The target is the osmotically inducible protein OsmC from Flavobacteriales, or possibly one domain of it, and the starting design is a 72-residue minibinder.

Target: MSENRNVTVELGPSGFKSSISVGSHVLISDEPESVGGTDLGPSPYELLASGLGACTVMTVRMYATIKKWDLKEVKVNVSHRKEDSEDGKTKIDIFSREIQFFGDFDEKQHERMLNIAKKCPVHKTLSASAKIETTHIH

Starting design: GIESFANMSPEEKAEKIEELKKKLKEIIKKLGDSDFPANFIQSLLDDLDSGNAEDLEDLIDIVEALIDYFLQ

This is the structural model for those sequences.
Amino acid sequence: MSENRNVTVELGPSGFKSSISVGSHVLISDEPESVGGTDLGPSPYELLASGLGACTVMTVRMYATIKKWDLKEVKVNVSHRKEDSEDGKTKIDIFSREIQFFGDFDEKQHERMLNIAKKCPVHKTLSASAKIETTHIH
Amino acid sequence: GIESFANMSPEEKAEKIEELKKKLKEIIKKLGDSDFPANFIQSLLDDLDSGNAEDLEDLIDIVEALIDYFLQ
Repeated sequence: MSENRNVTVELGPSGFKSSISVGSHVLISDEPESVGGTDLGPSPYELLASGLGACTVMTVRMYATIKKWDLKEVKVNVSHRKEDSEDGKTKIDIFSREIQFFGDFDEKQHERMLNIAKKCPVHKTLSASAKIETTHIH
Repeated sequence: GIESFANMSPEEKAEKIEELKKKLKEIIKKLGDSDFPANFIQSLLDDLDSGNAEDLEDLIDIVEALIDYFLQ
């Protein structure tokens, strides 16, 4: 039985290097040296891109399994950038995905897998407004 | 299939969509509160609710395949 586990992030007295814990899993986040980090882990936006990428490949894999298509591998490259909005008042975040399906597929199968990749739930969350609630614990 | 749905009346399409939504809810109940599989199926359910999905016929196709896979 899976449950929504807390993600705990701790940063010590200095720098950007942070420890990320989820259950028994530990990851490191940081920033590049060019901006004052120690480059020992992905940045916050790279972690967002990683979540989108993971959801993308899991969604395509589930679809291929359900359709009994012989998907050997799926690979996605995810990048992030900021651009000005059309009215120029704000910045918008652009996540770009480059997806490759490995296997013997015709054009219709490629199109369907691409369309299914766009339905991954993290894609929906990132393309819409999310509510963020903040509390302070003394 | 897909051409069958396209040729339905608006009333028949609405009835078909409600049937598919009911079966997706049944699958979600069987899976429990898992993160990925339940979230994916919930996303498809939300798309059916909107009624304006860009590729509605493709959506119907994957939903029917999911139903066959999980509910046999």

All structures and effects on binding here are computed, not measured.

The binder docks mainly through helices 3 and 4. On helix 3, F36, P37, N39 and F40 cover a patch formed by target M58, T59, M62 and P121, while S43 and D47 engage target K119. On helix 4, I62, L66, Y69 and F70 lie against target M62, Y63, I66 and I116, and D61 forms salt bridges with target K67 and R112. This design is the current lead until a variant improves on it.

## Step 1

Is N39W + D58W likely to hurt the interaction with the target?

Result: Yes, it is predicted to hurt, and neither change is kept. Binder W39 reaches beyond target P121 to C55, M58 and M62, and binder W58 rests on target K119. However, binder F36 loses target T59 and binder F70 loses target M62, so the bulky rings may be displacing existing packing.

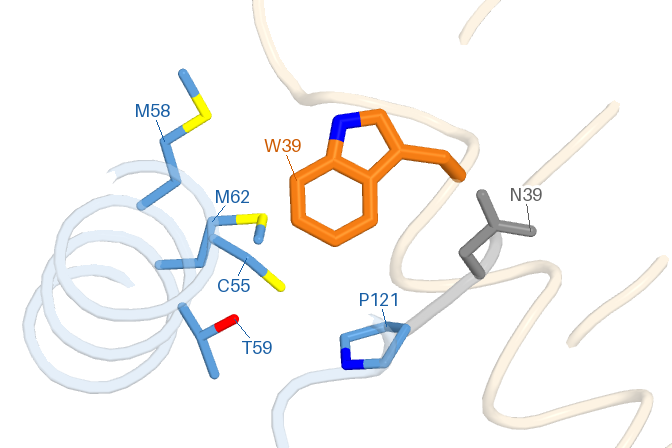
N39W beside target C55, M58, M62 and P121, with the old side chain gray, the new one orange and target residues blue. Here and below, any dashes link polar atoms that lie close in one sampled model; some don't hold up in repeat predictions, and the text doesn't count them.

## Step 2

Is F36Y + D46F + L59Q + Y69F a gain in affinity?

Result: No, predicted affinity falls, and the lead stands. The variant cannot be placed reliably on the target. Tyrosine would bring a hydroxyl to where binder F36 meets target M58, T59 and M62, possibly a poor match for the methionines, but any of the changes could be responsible.

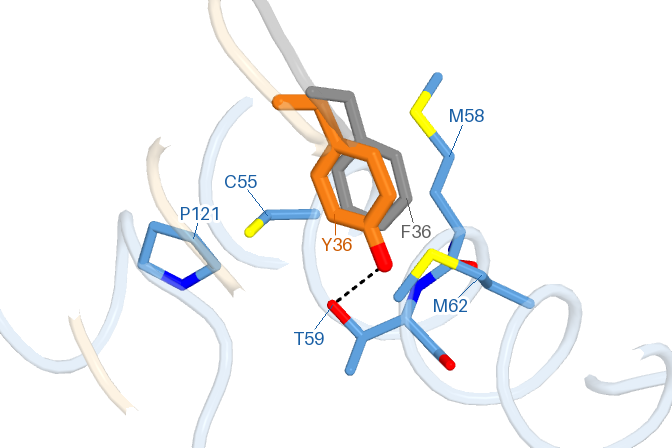
F36Y with target M58, T59 and M62.

## Step 3

Does F36I + S43D + D58N + F70L compromise binding?

Result: Yes, modelled binding is compromised, and the changes are dropped. Again the binder's position is uncertain. In the lead, binder F36 and F70 both lean on target M62, so shrinking them together may leave it poorly covered.

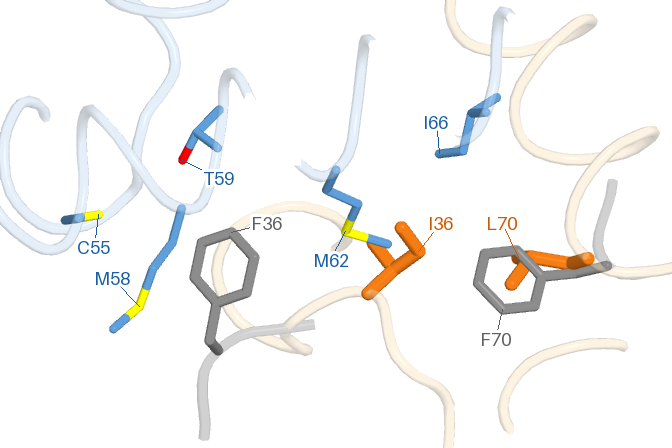
F36I and F70L, laid onto the earlier design's pose, near target M58, T59, M62 and I66.

## Step 4

Does I62V + A65W give better affinity than the current lead has?

Result: No, predicted affinity is poorer, so the lead stays. No dependable docking emerges. Valine shortens the binder side chain that meets target Y63 and I116, while tryptophan adds bulk where alanine only grazes target I66 and K67. Either could spoil the fit of helix 4.

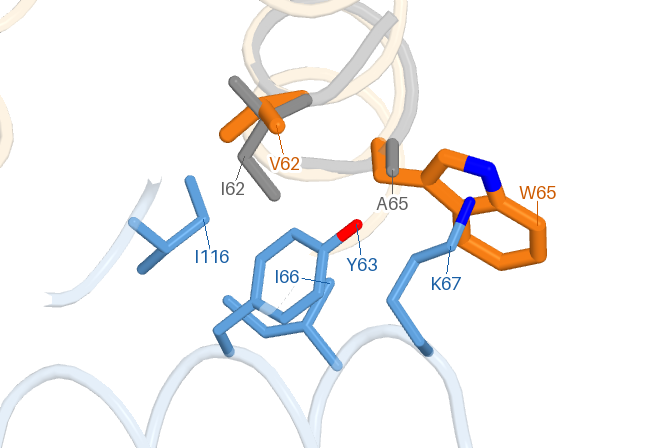
I62V and A65W with target Y63, I66, K67 and I116.

## Step 5

Would N39S + F40W make a stronger or weaker binder?

Result: Neither; predicted binding is comparable, and the lead is unchanged. Binder S39 still touches target P121. W40 keeps the phenylalanine's contacts with target T59, M62 and P121 and extends to Y63, I66 and I116. A wider footprint does not necessarily bring a predicted gain.

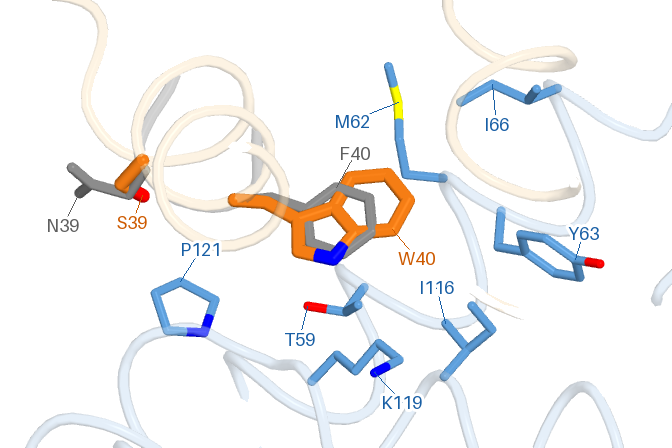
F40W and N39S among target T59, M62, Y63, I66, I116 and P121.

## Step 6

Does F36V + S43V damage the interface?

Result: No, predicted binding benefits greatly, and this becomes the current lead. Binder V43 trades serine's hydrogen bond to the target K119 backbone for packing against K119, P121 and K124. Proline and the carbon stems of lysines plausibly suit a small hydrophobic partner. Binder V36 keeps target M58 and T59 but lets go of M62.

Helix 4 adjusts too: binder D58 gains a hydrogen bond to target N115, binder D61 loses its bridge to target K67, and binder F70 moves from target M62 to I66. Neither valine is tested alone, so they share the credit.

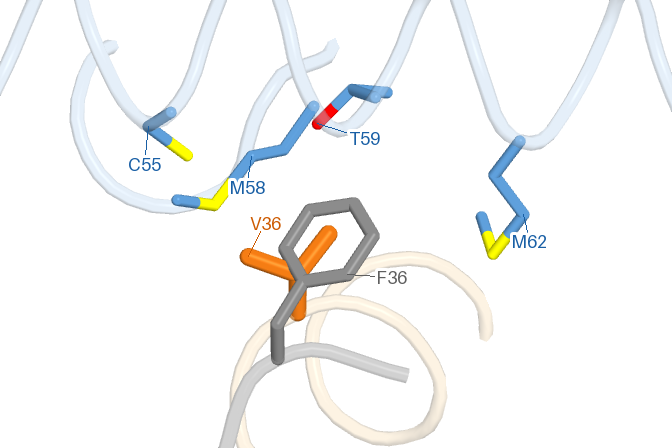
F36V beside target C55, M58, T59 and M62.

## Step 7

Is D61A + Y69I likely to hurt the interaction?

Result: Yes, the predicted loss is large, and both changes are discarded. The variant finds no convincing position. Alanine cannot form binder D61's salt bridge with target R112, and isoleucine replaces the ring resting on target I66, so helix 4 may lose two supports at once.

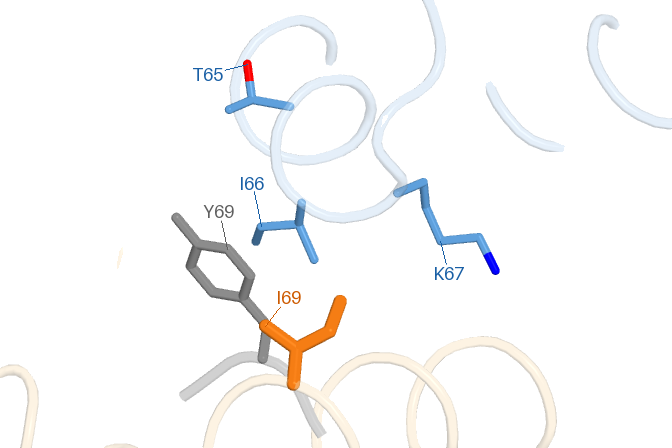
Y69I near target T65, I66 and K67.

## Step 8

Does N39Y + L59V raise affinity?

Result: No, computed affinity drops sharply, and the lead stays. Binder Y39 still meets target P121, and binder position 59 still only brushes target K119. Elsewhere, binder V36 loses target M58 and binder F40 loses target I116 and K119, despite a new salt bridge from binder D55 to K119. As in step 1, a ring at 39 may disturb its neighbors.

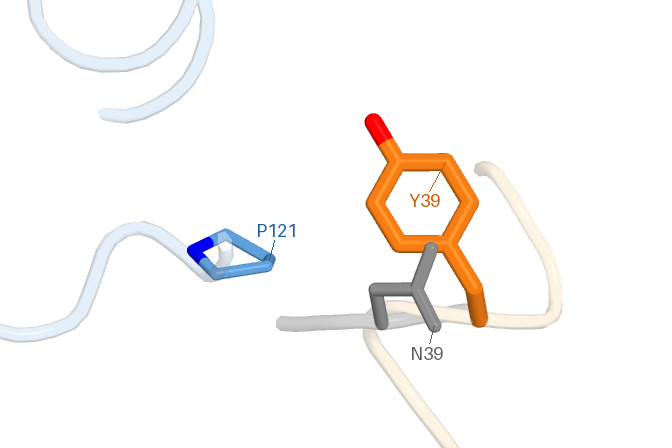
N39Y next to target P121.

## Step 9

Does S34N + V36F + F40V + A65D compromise binding?

Result: It doesn't; predicted binding strengthens, and this becomes the current lead. Where alanine made little contact, binder D65 hydrogen-bonds to target Y63 and forms salt bridges with K67 and R112, a natural match of acid to basic patch.

The restored binder F36 covers target C55, M58, T59 and M62. The smaller binder V40 keeps target T59, M62 and P121 but releases I116 and K119. Binder N34 now touches target S2, binder L44 reaches target K119, and binder D58 settles against target R112 and N115. The gain belongs to the changes as a group.

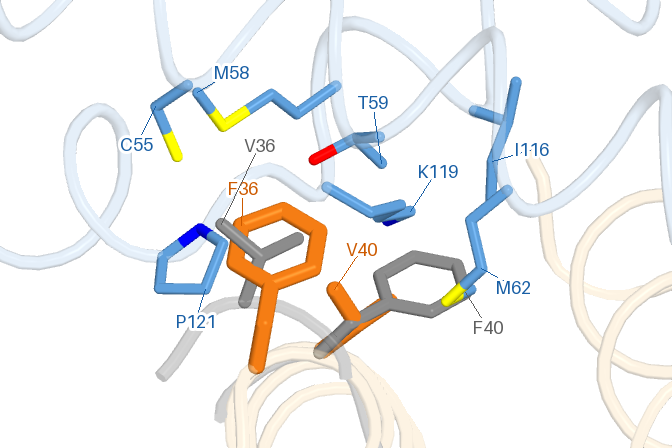
F40V and V36F with target C55, M58, T59, M62, I116, K119 and P121.

## Step 10

Does F36Q + N39H give better affinity than the current lead has?

Result: No, predicted affinity is poorer, and neither change is kept. Binder Q36 hydrogen-bonds to target T59 but gives up the ring's packing on C55, M58, T59 and M62, probably a poor trade on so nonpolar a patch. Binder H39 stays on target P121, while binder N34 loses target S2.

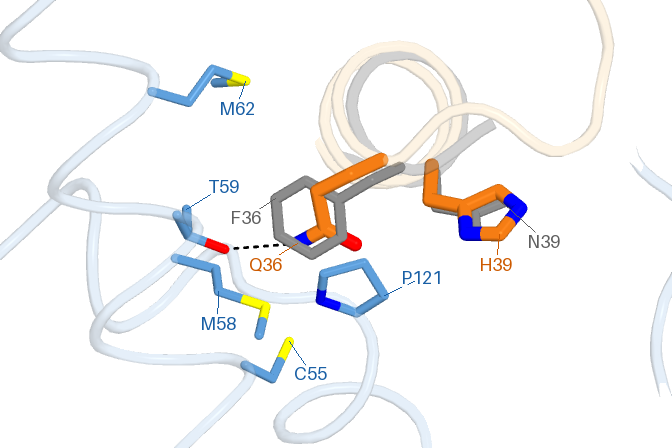
F36Q and N39H near target C55, M58, T59, M62 and P121.

## Step 11

Would D47P + D61S make a stronger or weaker binder?

Result: Weaker, by prediction, so the lead holds. Binder P47 loses the salt bridges to target K119 and K124, and proline may also distort helix 3. Binder S61 offers target R112 a hydrogen bond in place of a salt bridge. Binder D58 and L66 lose packing as well. Removing acids that face basic residues is a plausible cause.

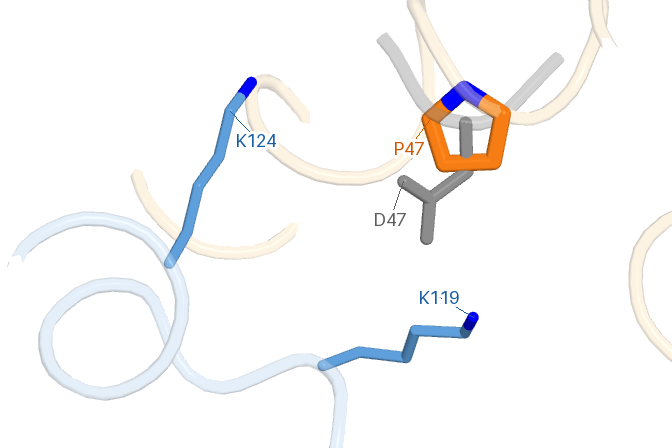
D47P with target K119 and K124.

## Step 12

Does D55N + L66M damage the interface?

Result: No, predicted binding holds about level, and the lead is unchanged. Binder position 55 makes no lasting contact either way. Binder M66 keeps target I66 and adds M62, which binder F70 also reaches. Possibly offsetting this, binder N34 leaves target S2 and binder D58 stops packing against target R112.

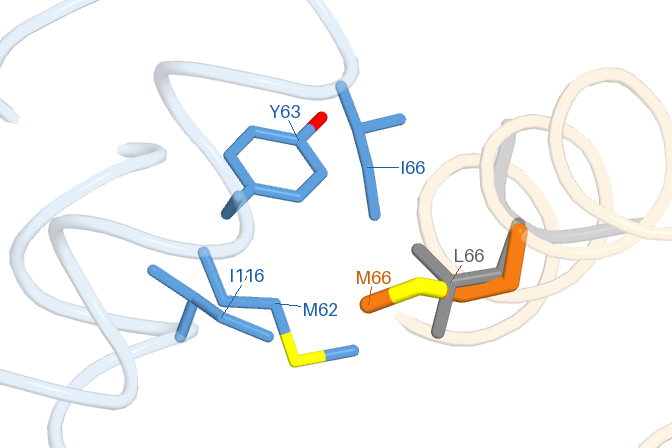
L66M among target M62, Y63, I66 and I116.

## Step 13

Is N34E + N39R likely to hurt the interaction?

Result: No, the modelled interaction stays about the same, and the changes are not adopted. Binder E34 loses target S2, suggesting that this contact matters little. Binder R39 still lies against target P121; though long, arginine is flexible and may fit where rigid rings do not.

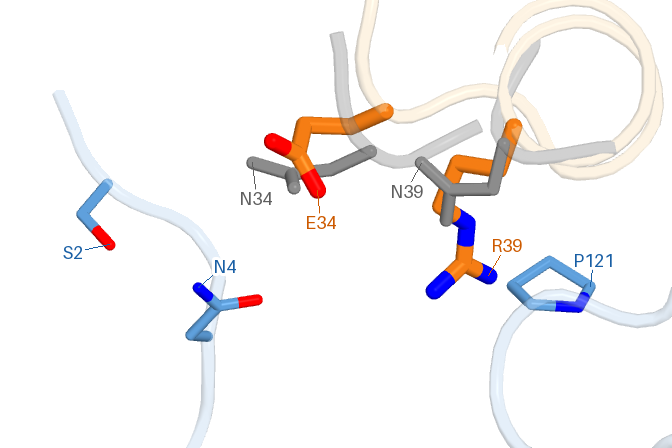
N34E and N39R near target S2, N4 and P121.

## Step 14

Is D55L + L59H a gain in affinity?

Result: No, predicted affinity is reduced, and the lead stays. Binder position 55 remains clear of the target, binder H59 only skims target K119, as leucine does, and binder N34 loses target S2. These contacts do not explain the decline.

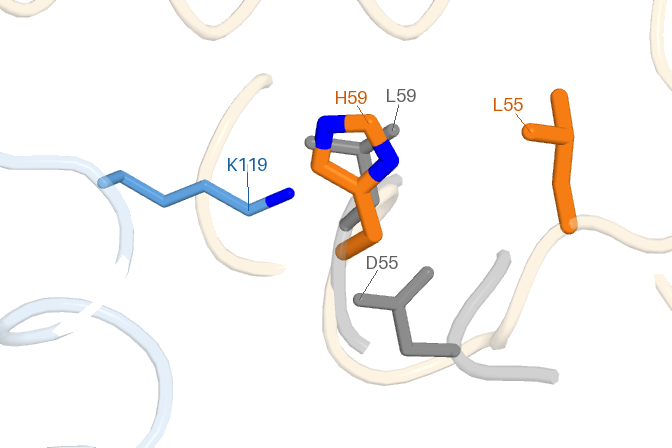
L59H and D55L with target K119.

## Step 15

Does G32F + L59Y + L66W + Y69I compromise binding?

Result: Yes, predicted binding is severely compromised, and nothing is kept. The variant has no trustworthy placement. Binder L66 and Y69, both partners of target I66, are replaced together, and rings arrive at positions with little or no target contact. Y69I also appears in step 7's large loss, which makes it suspect without isolating it.

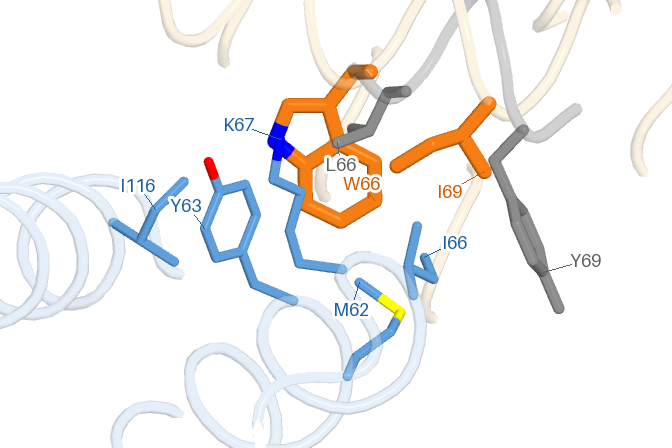
L66W and Y69I near target M62, Y63, I66, K67 and I116.

## Step 16

Does V43Y + I62M give better affinity than the current lead has?

Result: No, computed affinity is poorer, so the lead stands. Binder Y43 hydrogen-bonds to the target K118 backbone and touches K119, C120 and K124, but leaves P121. Methionine at binder position 62 swaps target Y63 for K119. Binder D47 loses its bridge to target K124, and binder L66 loses target I66. The longer side chains may unsettle a close fit.

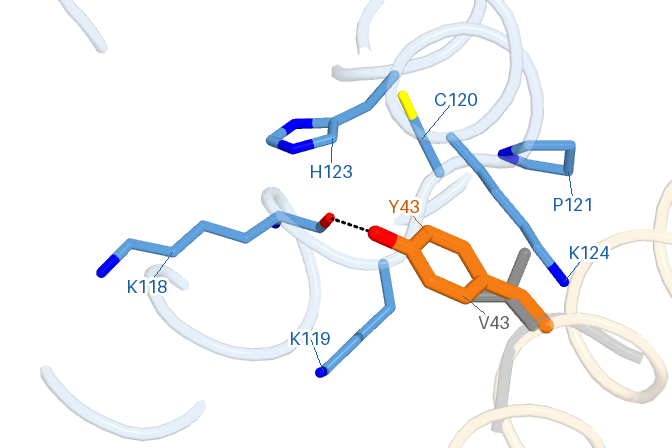
V43Y with target K118, K119, C120, P121 and K124.

## Step 17

Would P37D + L66M make a stronger or weaker binder?

Result: Stronger, by prediction, and this becomes the current lead. Binder D37 touches target M62, as proline does. Binder M66 and F70 both gain target M62, while binder F36 loses target C55. L66M adds the same contacts in step 12 without a net gain, so P37D or the combination may matter. Aspartate can favor the first turn of a helix, but the contacts do not settle the cause.

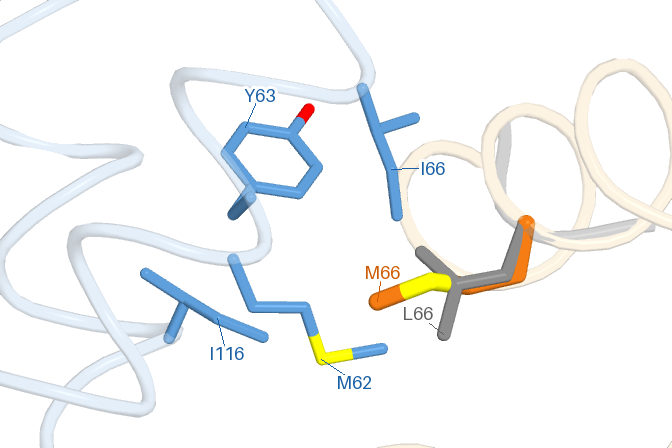
L66M beside target M62, Y63, I66 and I116.

## What this target wants

The best design overall comes from step 17: GIESFANMSPEEKAEKIEELKKKLKEIIKKLGDNDFDANVIQVLLDDLDSGNAEDLEDLIDIVEDMIDYFLQ

It carries S34N + P37D + F40V + S43V + A65D + L66M, with F36 restored. Its modelled interface is confident, and it is predicted to bind far better than the starting design.

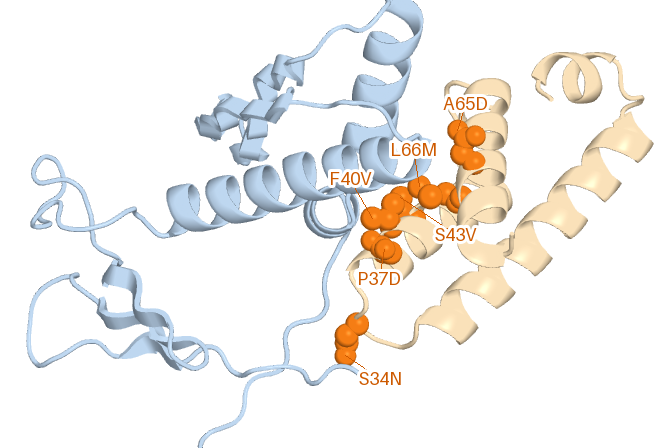
The final complex, with the target pale blue, the binder pale orange and side chains that differ from the start as orange spheres.

The predictions favor a hydrophobic center edged with acids, though the evidence comes from combined changes. In the center, binder position 36 suits phenylalanine or valine against target M58 and T59. Position 40 needs nonpolar contact with target T59, M62 and P121, for which valine suffices, and position 43 suits a compact valine against target K119, P121 and K124. On helix 4, binder I62 covers target Y63 and I116, while binder M66, Y69 and F70 gather around target M62 and I66.

At the edges, the predictions favor binder D47 facing target K119 and K124, binder D58 and D61 facing target R112, and binder D65 reaching target Y63, K67 and R112.

They argue against removing those acids, placing aromatic rings at binder position 39, putting polar groups at 36, enlarging 43 or replacing Y69. Added bulk tends to fare poorly when its new contacts come at the expense of those already holding the helices in place.